# Side-chain changes in a minibinder against a bacterial anaerobic regulatory protein

The site on this bacterial anaerobic regulatory protein posed a mixed chemical problem. Its strands and loops placed aliphatic, aromatic and methionine side chains among several glutamates and a few basic residues. A binder had to cover nonpolar surface while accommodating charged groups that are costly to remove from water.

Target sequence: MRKVIMNIPLFKHLTNQEIDELLLITHERRYKKRMVIFMEGEQREAVYFIKYGSVKAYKIDEEGNKQVISLLKEGDMFPHVGFFDQSPYPATAEVVSDTELLVIRIKDFEQLLLKRPQMSIKVMTVMGQKIIDLQNRIQDFISKDVQQRFIQVIIKMASEHGKKHEKGIYLEVPLTNQDFANMVGTTRETVNRMLTQLRKRKVIHLERDGILIYNINDLS

Starting sequence of the 68-residue helical minibinder: SRADEARDQRTLAYFERAARHPDRFDPETVEQYFEYFARRLRRLYGGDPALYADRLRRAEDLYRRFLR

Predicted complex (target, then binder):
Amino acid sequence: MRKVIMNIPLFKHLTNQEIDELLLITHERRYKKRMVIFMEGEQREAVYFIKYGSVKAYKIDEEGNKQVISLLKEGDMFPHVGFFDQSPYPATAEVVSDTELLVIRIKDFEQLLLKRPQMSIKVMTVMGQKIIDLQNRIQDFISKDVQQRFIQVIIKMASEHGKKHEKGIYLEVPLTNQDFANMVGTTRETVNRMLTQLRKRKVIHLERDGILIYNINDLS
Amino acid sequence: SRADEARDQRTLAYFERAARHPDRFDPETVEQYFEYFARRLRRLYGGDPALYADRLRRAEDLYRRFLR
């Protein structure tokens, strides 16, 4: 566990004493593919860090549709908000693949933040970056058409979740075309059409479990 | 506790909506939520089998109605 904690970006450069304090309050939990970690609207009990695997965050609208808002990767903290307040979980978290999480009770993490101002600064930096990411997404909705937004989503996912492949970058994407549509702000049929256009241009290859991107520069 | 009961009520409301409008809800998502809820109840009430069964019963009934 010690080496895993040291590799989490939030916990990089901690002293040995700070890591020892973290070890006392940190637990591991394993989740099988498709298990739910917590539901939107539940009282927050813990903060989580991805040791390995991936997690998708989504909301269920009044019509019962799943609205995927993010895909989280190794080293990510979630939720990234709700410290020192009473707000419920803002989204449902579901594991995408077999996943191992580091788990810290919210109150224990809050006490650590109060005792260790440098860690609080790092948390604020993470929150600030998420705000900037949100602002950029809002700007994209204002300034970009649907095709441009779709390409940006693919590029971002390839950067964050893509793996080197013999022929390019392989993006293992456990998201449905409807999930993509919801992230982009369009219809499933439009996503299908755009994927078909990219495939016909030989920019991508569609596989059962993902998307092979031959050259990311050809997406635009 | 009162917080746990409020959380259970919000989760039951999800299953009530799914049972009323089964064509609007993805069956895989409803199943995942039911499995999560059952795991949570076992964690909270597993030491009292009668209470566990009682708290799970309403969600089970709603889930069966959804599947019809």

All structures and effects described here were computed, and none was measured by experiment. Each variant carried a single change to the running best, the highest-ranked design up to that point.

## Helix 1 of the binder

Y to F at position 14, when placed in the starting design, shifted predicted binding favorably. The tyrosine had rested against target I60, whereas the phenylalanine met target M39, and binder F25 took up contact with I60. These nonpolar surroundings plausibly suited a ring without a hydroxyl. The change was carried forward.

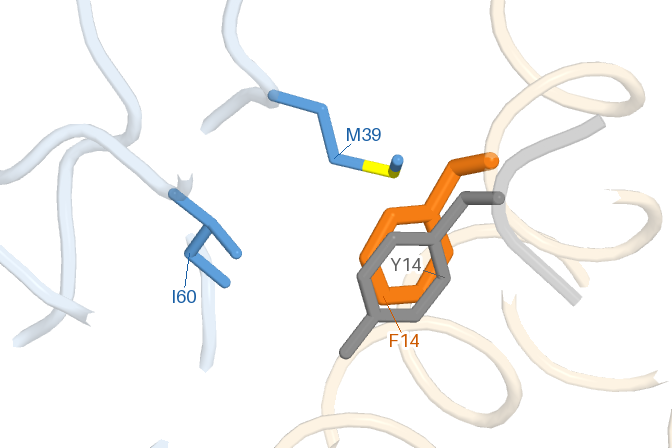
Y to F at position 14 near target M39 and I60, with the old side chain in gray, the new one in orange and target residues in blue. Throughout, dashed lines are the polar contacts of just the one model drawn; the text counts only contacts that most of the models share.

The next model contained A to L at position 3, which appeared to leave binding unaffected. Both side chains only grazed target Q43, so the larger one found little extra surface to cover. Alanine was retained.

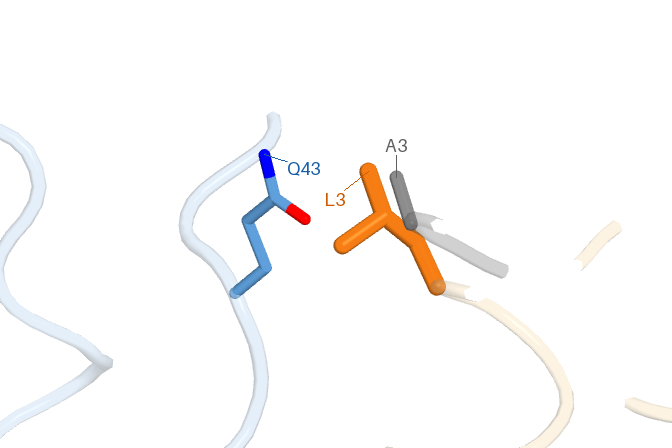
A to L at position 3, beside target Q43.

## Helix 2 and the preceding loop

With Y to G at position 36, predicted affinity probably sank below that of the running best. This helix 2 tyrosine had lain across target V36, I37, F38, M39 and E42, and had hydrogen-bonded to E42. Glycine scarcely reached V36. The lost coverage likely explained the decline, although glycine also tends to destabilize helices.

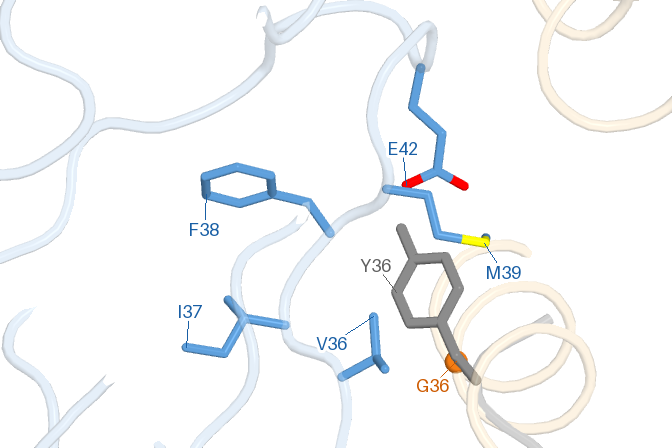
Y to G at position 36, with target V36, I37, F38, M39 and E42.

Y to W at position 36, when placed in the running best, shifted predicted binding very unfavorably. The variant could not be positioned reliably on the target, so no new contacts could be assigned. The larger ring may have fitted poorly where tyrosine had lain.

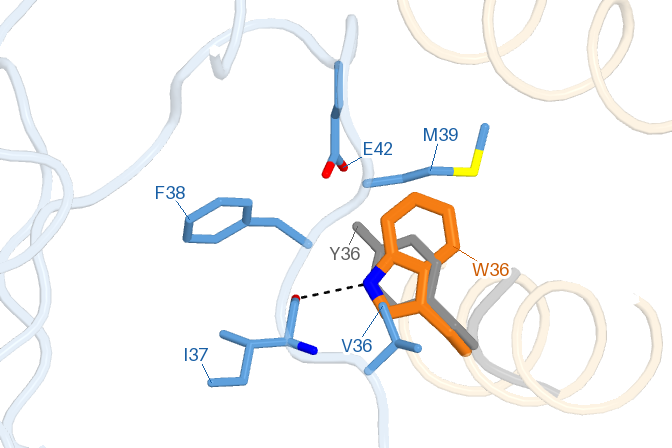
Y to W at position 36, with target V36, I37, F38, M39 and E42.

Modeled next was F to D at position 25, in the binder's loop, and it appeared to impair binding. Phenylalanine had covered target I60 and G64, while aspartate only brushed target K66. The binder also shifted on the site, and its R7 lost a salt bridge to target E45. The ring may therefore have helped to seat the binder.

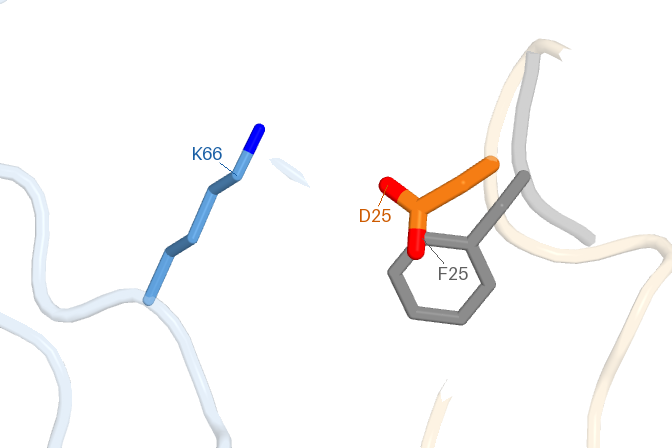
F to D at position 25 near target K66, with the old binder laid onto the new pose.

For Q to A at position 32, in helix 2, computed affinity probably rose above that of the running best. Glutamine had hydrogen-bonded to target E94 and the backbone of target R34, both of which alanine hardly touched. Elsewhere, binder F14 moved from target M39 to I60, binder F25 reached target E63, and binder T29 reached target Y58. The small, helix-favoring residue may have allowed packing worth more than the hydrogen bonds. This variant became the running best.

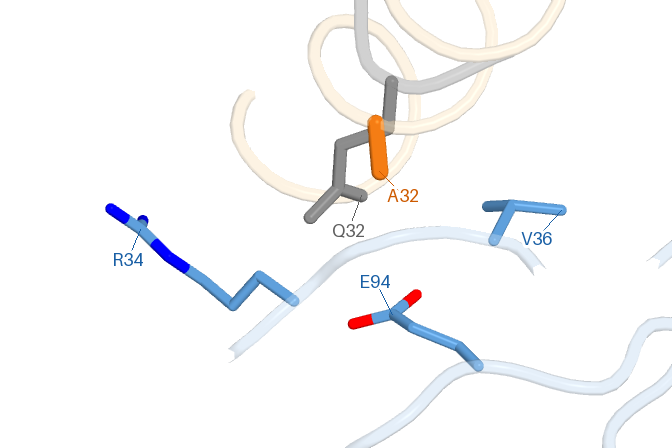
Q to A at position 32, with target R34, V36 and E94.

Y to I at position 33, when placed in the running best, left predicted binding about where it was. Tyrosine had contacted target M39, Y58, I60 and T92, with a hydrogen bond to T92. Isoleucine kept only M39, which suggested that a smaller nonpolar side chain could suffice. The running best kept its tyrosine.

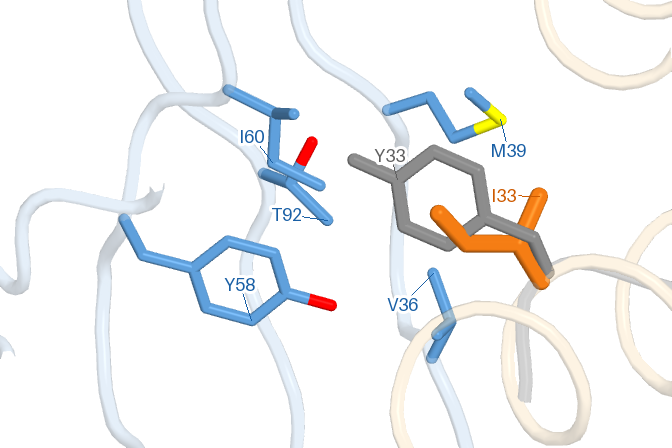
Y to I at position 33, among target V36, M39, Y58, I60 and T92.

In the model with D to R at position 26, binding appeared severely impaired. The loop aspartate had made only glancing contact with target K66, whereas arginine hydrogen-bonded to target Q178. Binder F25 lost its packing against target E63, as did binder T29 against target Y58. Reversing the charge near K66 or disturbing the loop may have contributed, but the contacts did not explain so large a loss.

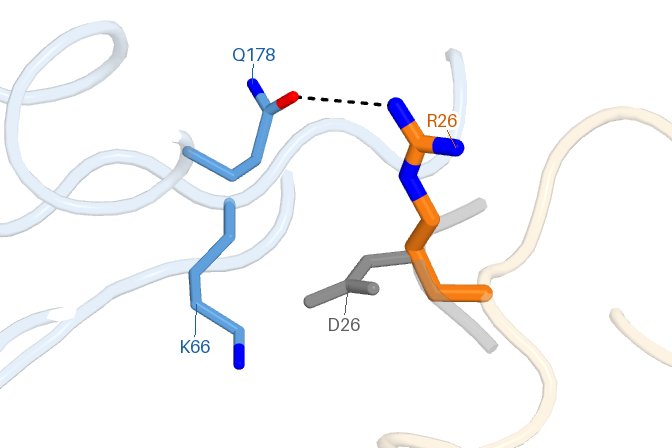
D to R at position 26, with target K66 and Q178.

With E to G at position 31, predicted affinity probably stayed level with the running best. This helix 2 glutamate had only skimmed target R34, and glycine made no lasting contact, so there was apparently little to lose. The change was not adopted.

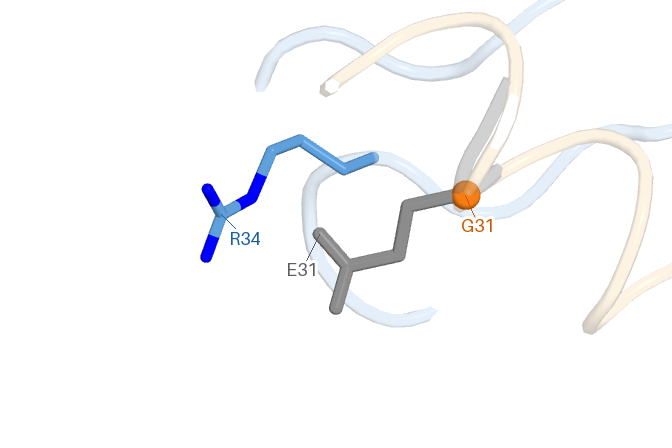
E to G at position 31, beside target R34.

Y to N at position 33, introduced into the running best, shifted computed binding unfavorably. Asparagine still touched target M39 and formed a hydrogen bond to target Y58, but gave up I60 and T92. Because isoleucine had given up those contacts without penalty, the likelier cost was a polar amide in largely nonpolar surroundings.

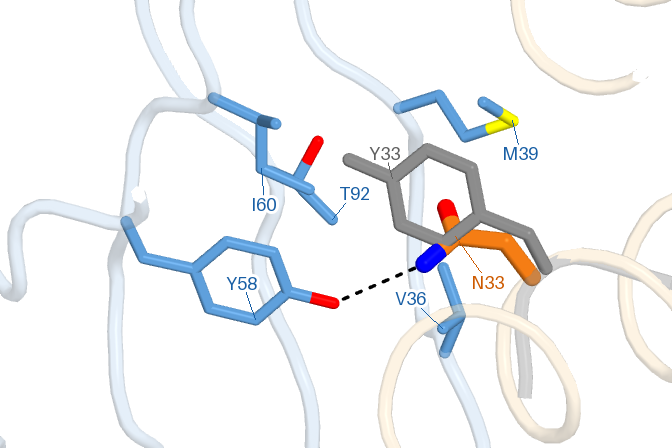
Y to N at position 33, among target V36, M39, Y58, I60 and T92.

## Around target I60 and M39

The reversal F to Y at position 14 was modeled next, and it appeared to weaken binding. Either ring lay against target I60, but with tyrosine present, binder F25 and Y33 both lost contact with that residue. As in the earlier comparison at this position, the hydroxyl seemed ill suited to the nonpolar cluster.

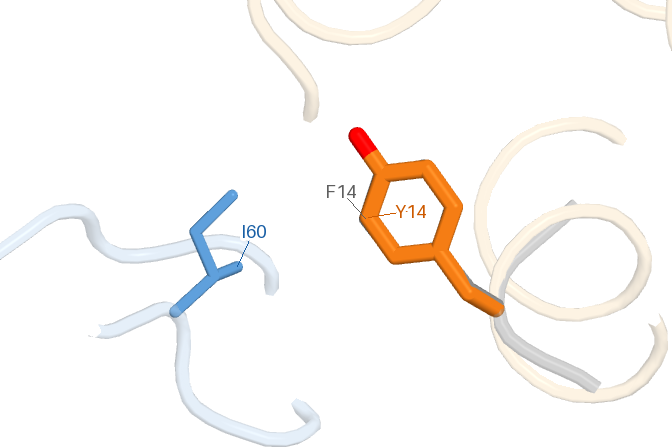
F to Y at position 14, beside target I60.

For Y to W at position 36, now in a binder carrying A32, predicted affinity probably fell below that of the running best. Tryptophan lay against target V36, M39 and E42, but lacked tyrosine's contact with F38 and its hydrogen bond to E42. A larger ring apparently could not replace the shape and hydroxyl of tyrosine.

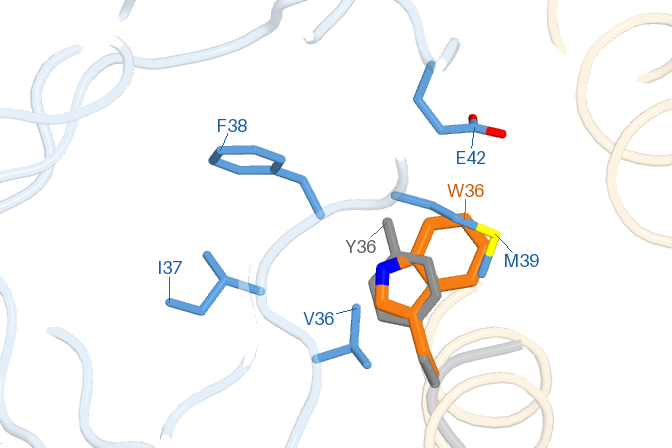
Y to W at position 36, alongside target V36, I37, F38, M39 and E42.

T to I at position 11, when placed in the running best, left modeled binding essentially unchanged. Both branched side chains reached from helix 1 to target M39, and the more hydrophobic one gained no new partner. Threonine stayed.

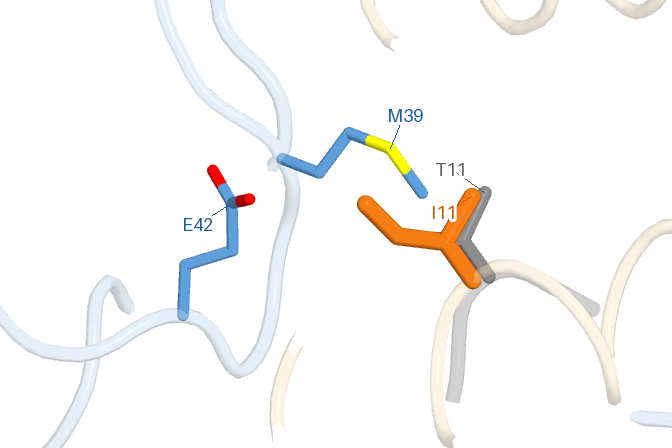
T to I at position 11, with target M39 and E42.

## The target's charged side chains

Modeling T to E at position 29, in helix 2, indicated greatly impaired binding. Threonine had leaned on target Y58 and hydrogen-bonded to target K66. Glutamate formed a salt bridge with K66, but lost Y58 and came close to target D179. Repulsion and lost packing plausibly outweighed the new ion pair.

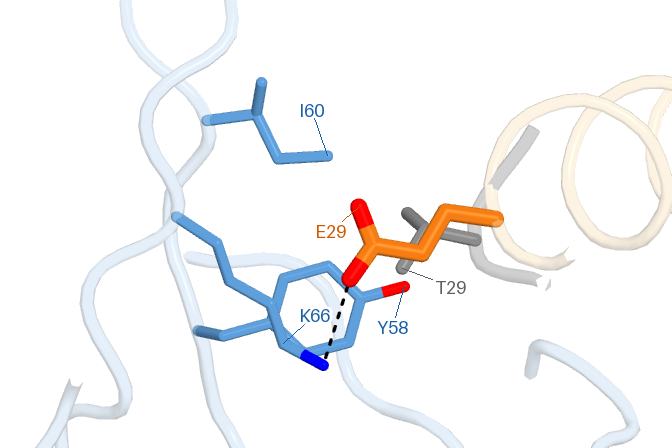
T to E at position 29, with target Y58, I60 and K66.

With Y to E at position 36, computed affinity probably dropped below that of the running best. Glutamate retained target V36 and F38, lost target M39, and put a negative charge beside target E42 in place of a hydrogen bond. Binder R43 also approached the like-charged target R29. As with glycine and tryptophan, the replacement seemed unable to supply both the coverage and the hydrogen bond of tyrosine.

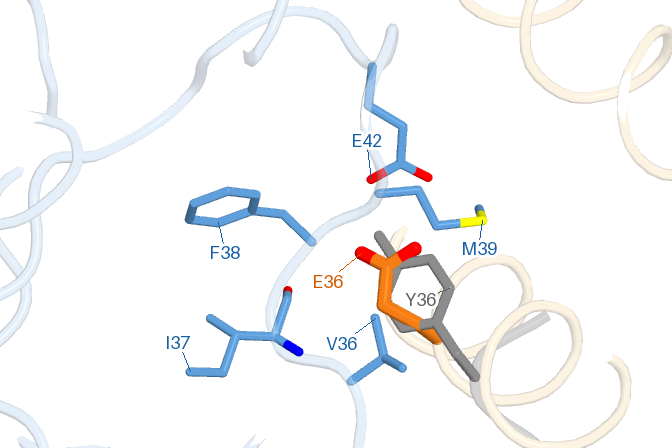
Y to E at position 36, with target V36, I37, F38, M39 and E42.

R to F at position 7, when placed in the running best, shifted predicted binding favorably. The helix 1 arginine had formed salt bridges with target E42 and E45, whereas phenylalanine lay against target M39, G41 and E42. Binder R43 now paired with target E42, and binder R17 hydrogen-bonded to the backbone of target E62, although binder T11 and F25 each lost some packing. The ring may have covered the loop better while another arginine served the nearby charge. The change was carried forward.

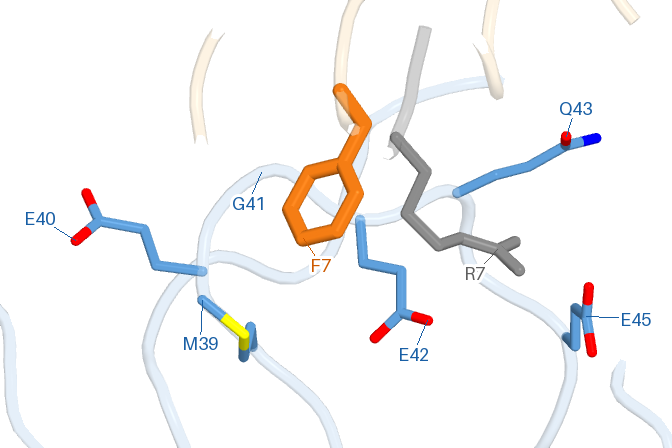
R to F at position 7, with target M39, E40, G41, E42, Q43 and E45.

The next model contained E to L at position 28, in helix 2, and binding appeared unaffected. Glutamate had rested against target R34 and formed a salt bridge with it, while leucine hardly reached it. That ion pair presumably contributed little, as is common when water competes for the charges. Glutamate was retained.

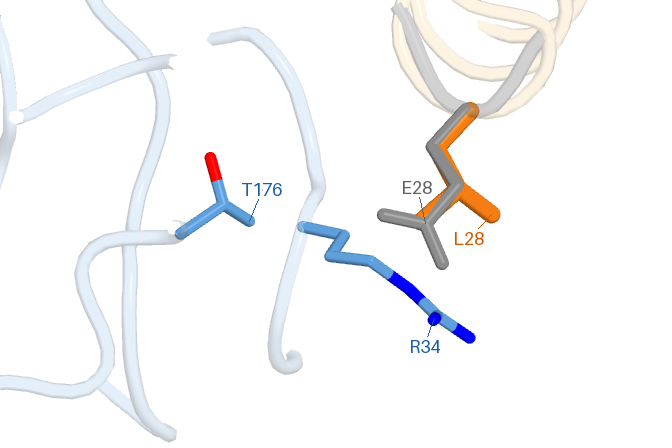
E to L at position 28, with target R34 and T176.

## The interface as a whole

The best design overall combined Y to F at position 14, Q to A at position 32 and R to F at position 7. Its predicted binding ranked far above that of the starting design, and its interface was modeled with confidence.

Final sequence: SRADEAFDQRTLAFFERAARHPDRFDPETVEAYFEYFARRLRRLYGGDPALYADRLRRAEDLYRRFLR

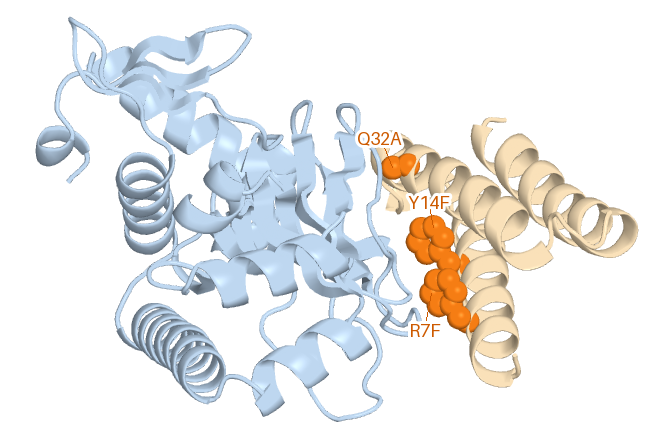
The final complex, with the target in pale blue, the binder in pale orange and the side chains that differ from the start as orange spheres.

The predictions favored a binder that covered the target's loop from V36 to E42, and the strand surface around target I60, with aromatic or other nonpolar side chains. On the binder, tyrosine was preferred at position 36, where it combined broad packing with a hydrogen bond to target E42, and phenylalanine was preferred at positions 7, 14 and 25. Position 33 accepted tyrosine or isoleucine. Smaller residues fared better nearby: alanine at 32, threonine at 29 and aspartate at 26. Positions 3, 11, 28 and 31 were indifferent to the one change tried at each.

The predictions disfavored glycine, tryptophan or glutamate at binder position 36, the more polar replacements at 14, 25 and 33, and, strongly, arginine at 26 or glutamate at 29. Binder arginines 24, 40 and 43 paired with target glutamates in the final model, but an added salt bridge or hydrogen bond was by itself a poor guide to outcome. The models favored well-fitted nonpolar contact, with binder carboxylates kept away from target E42 and D179.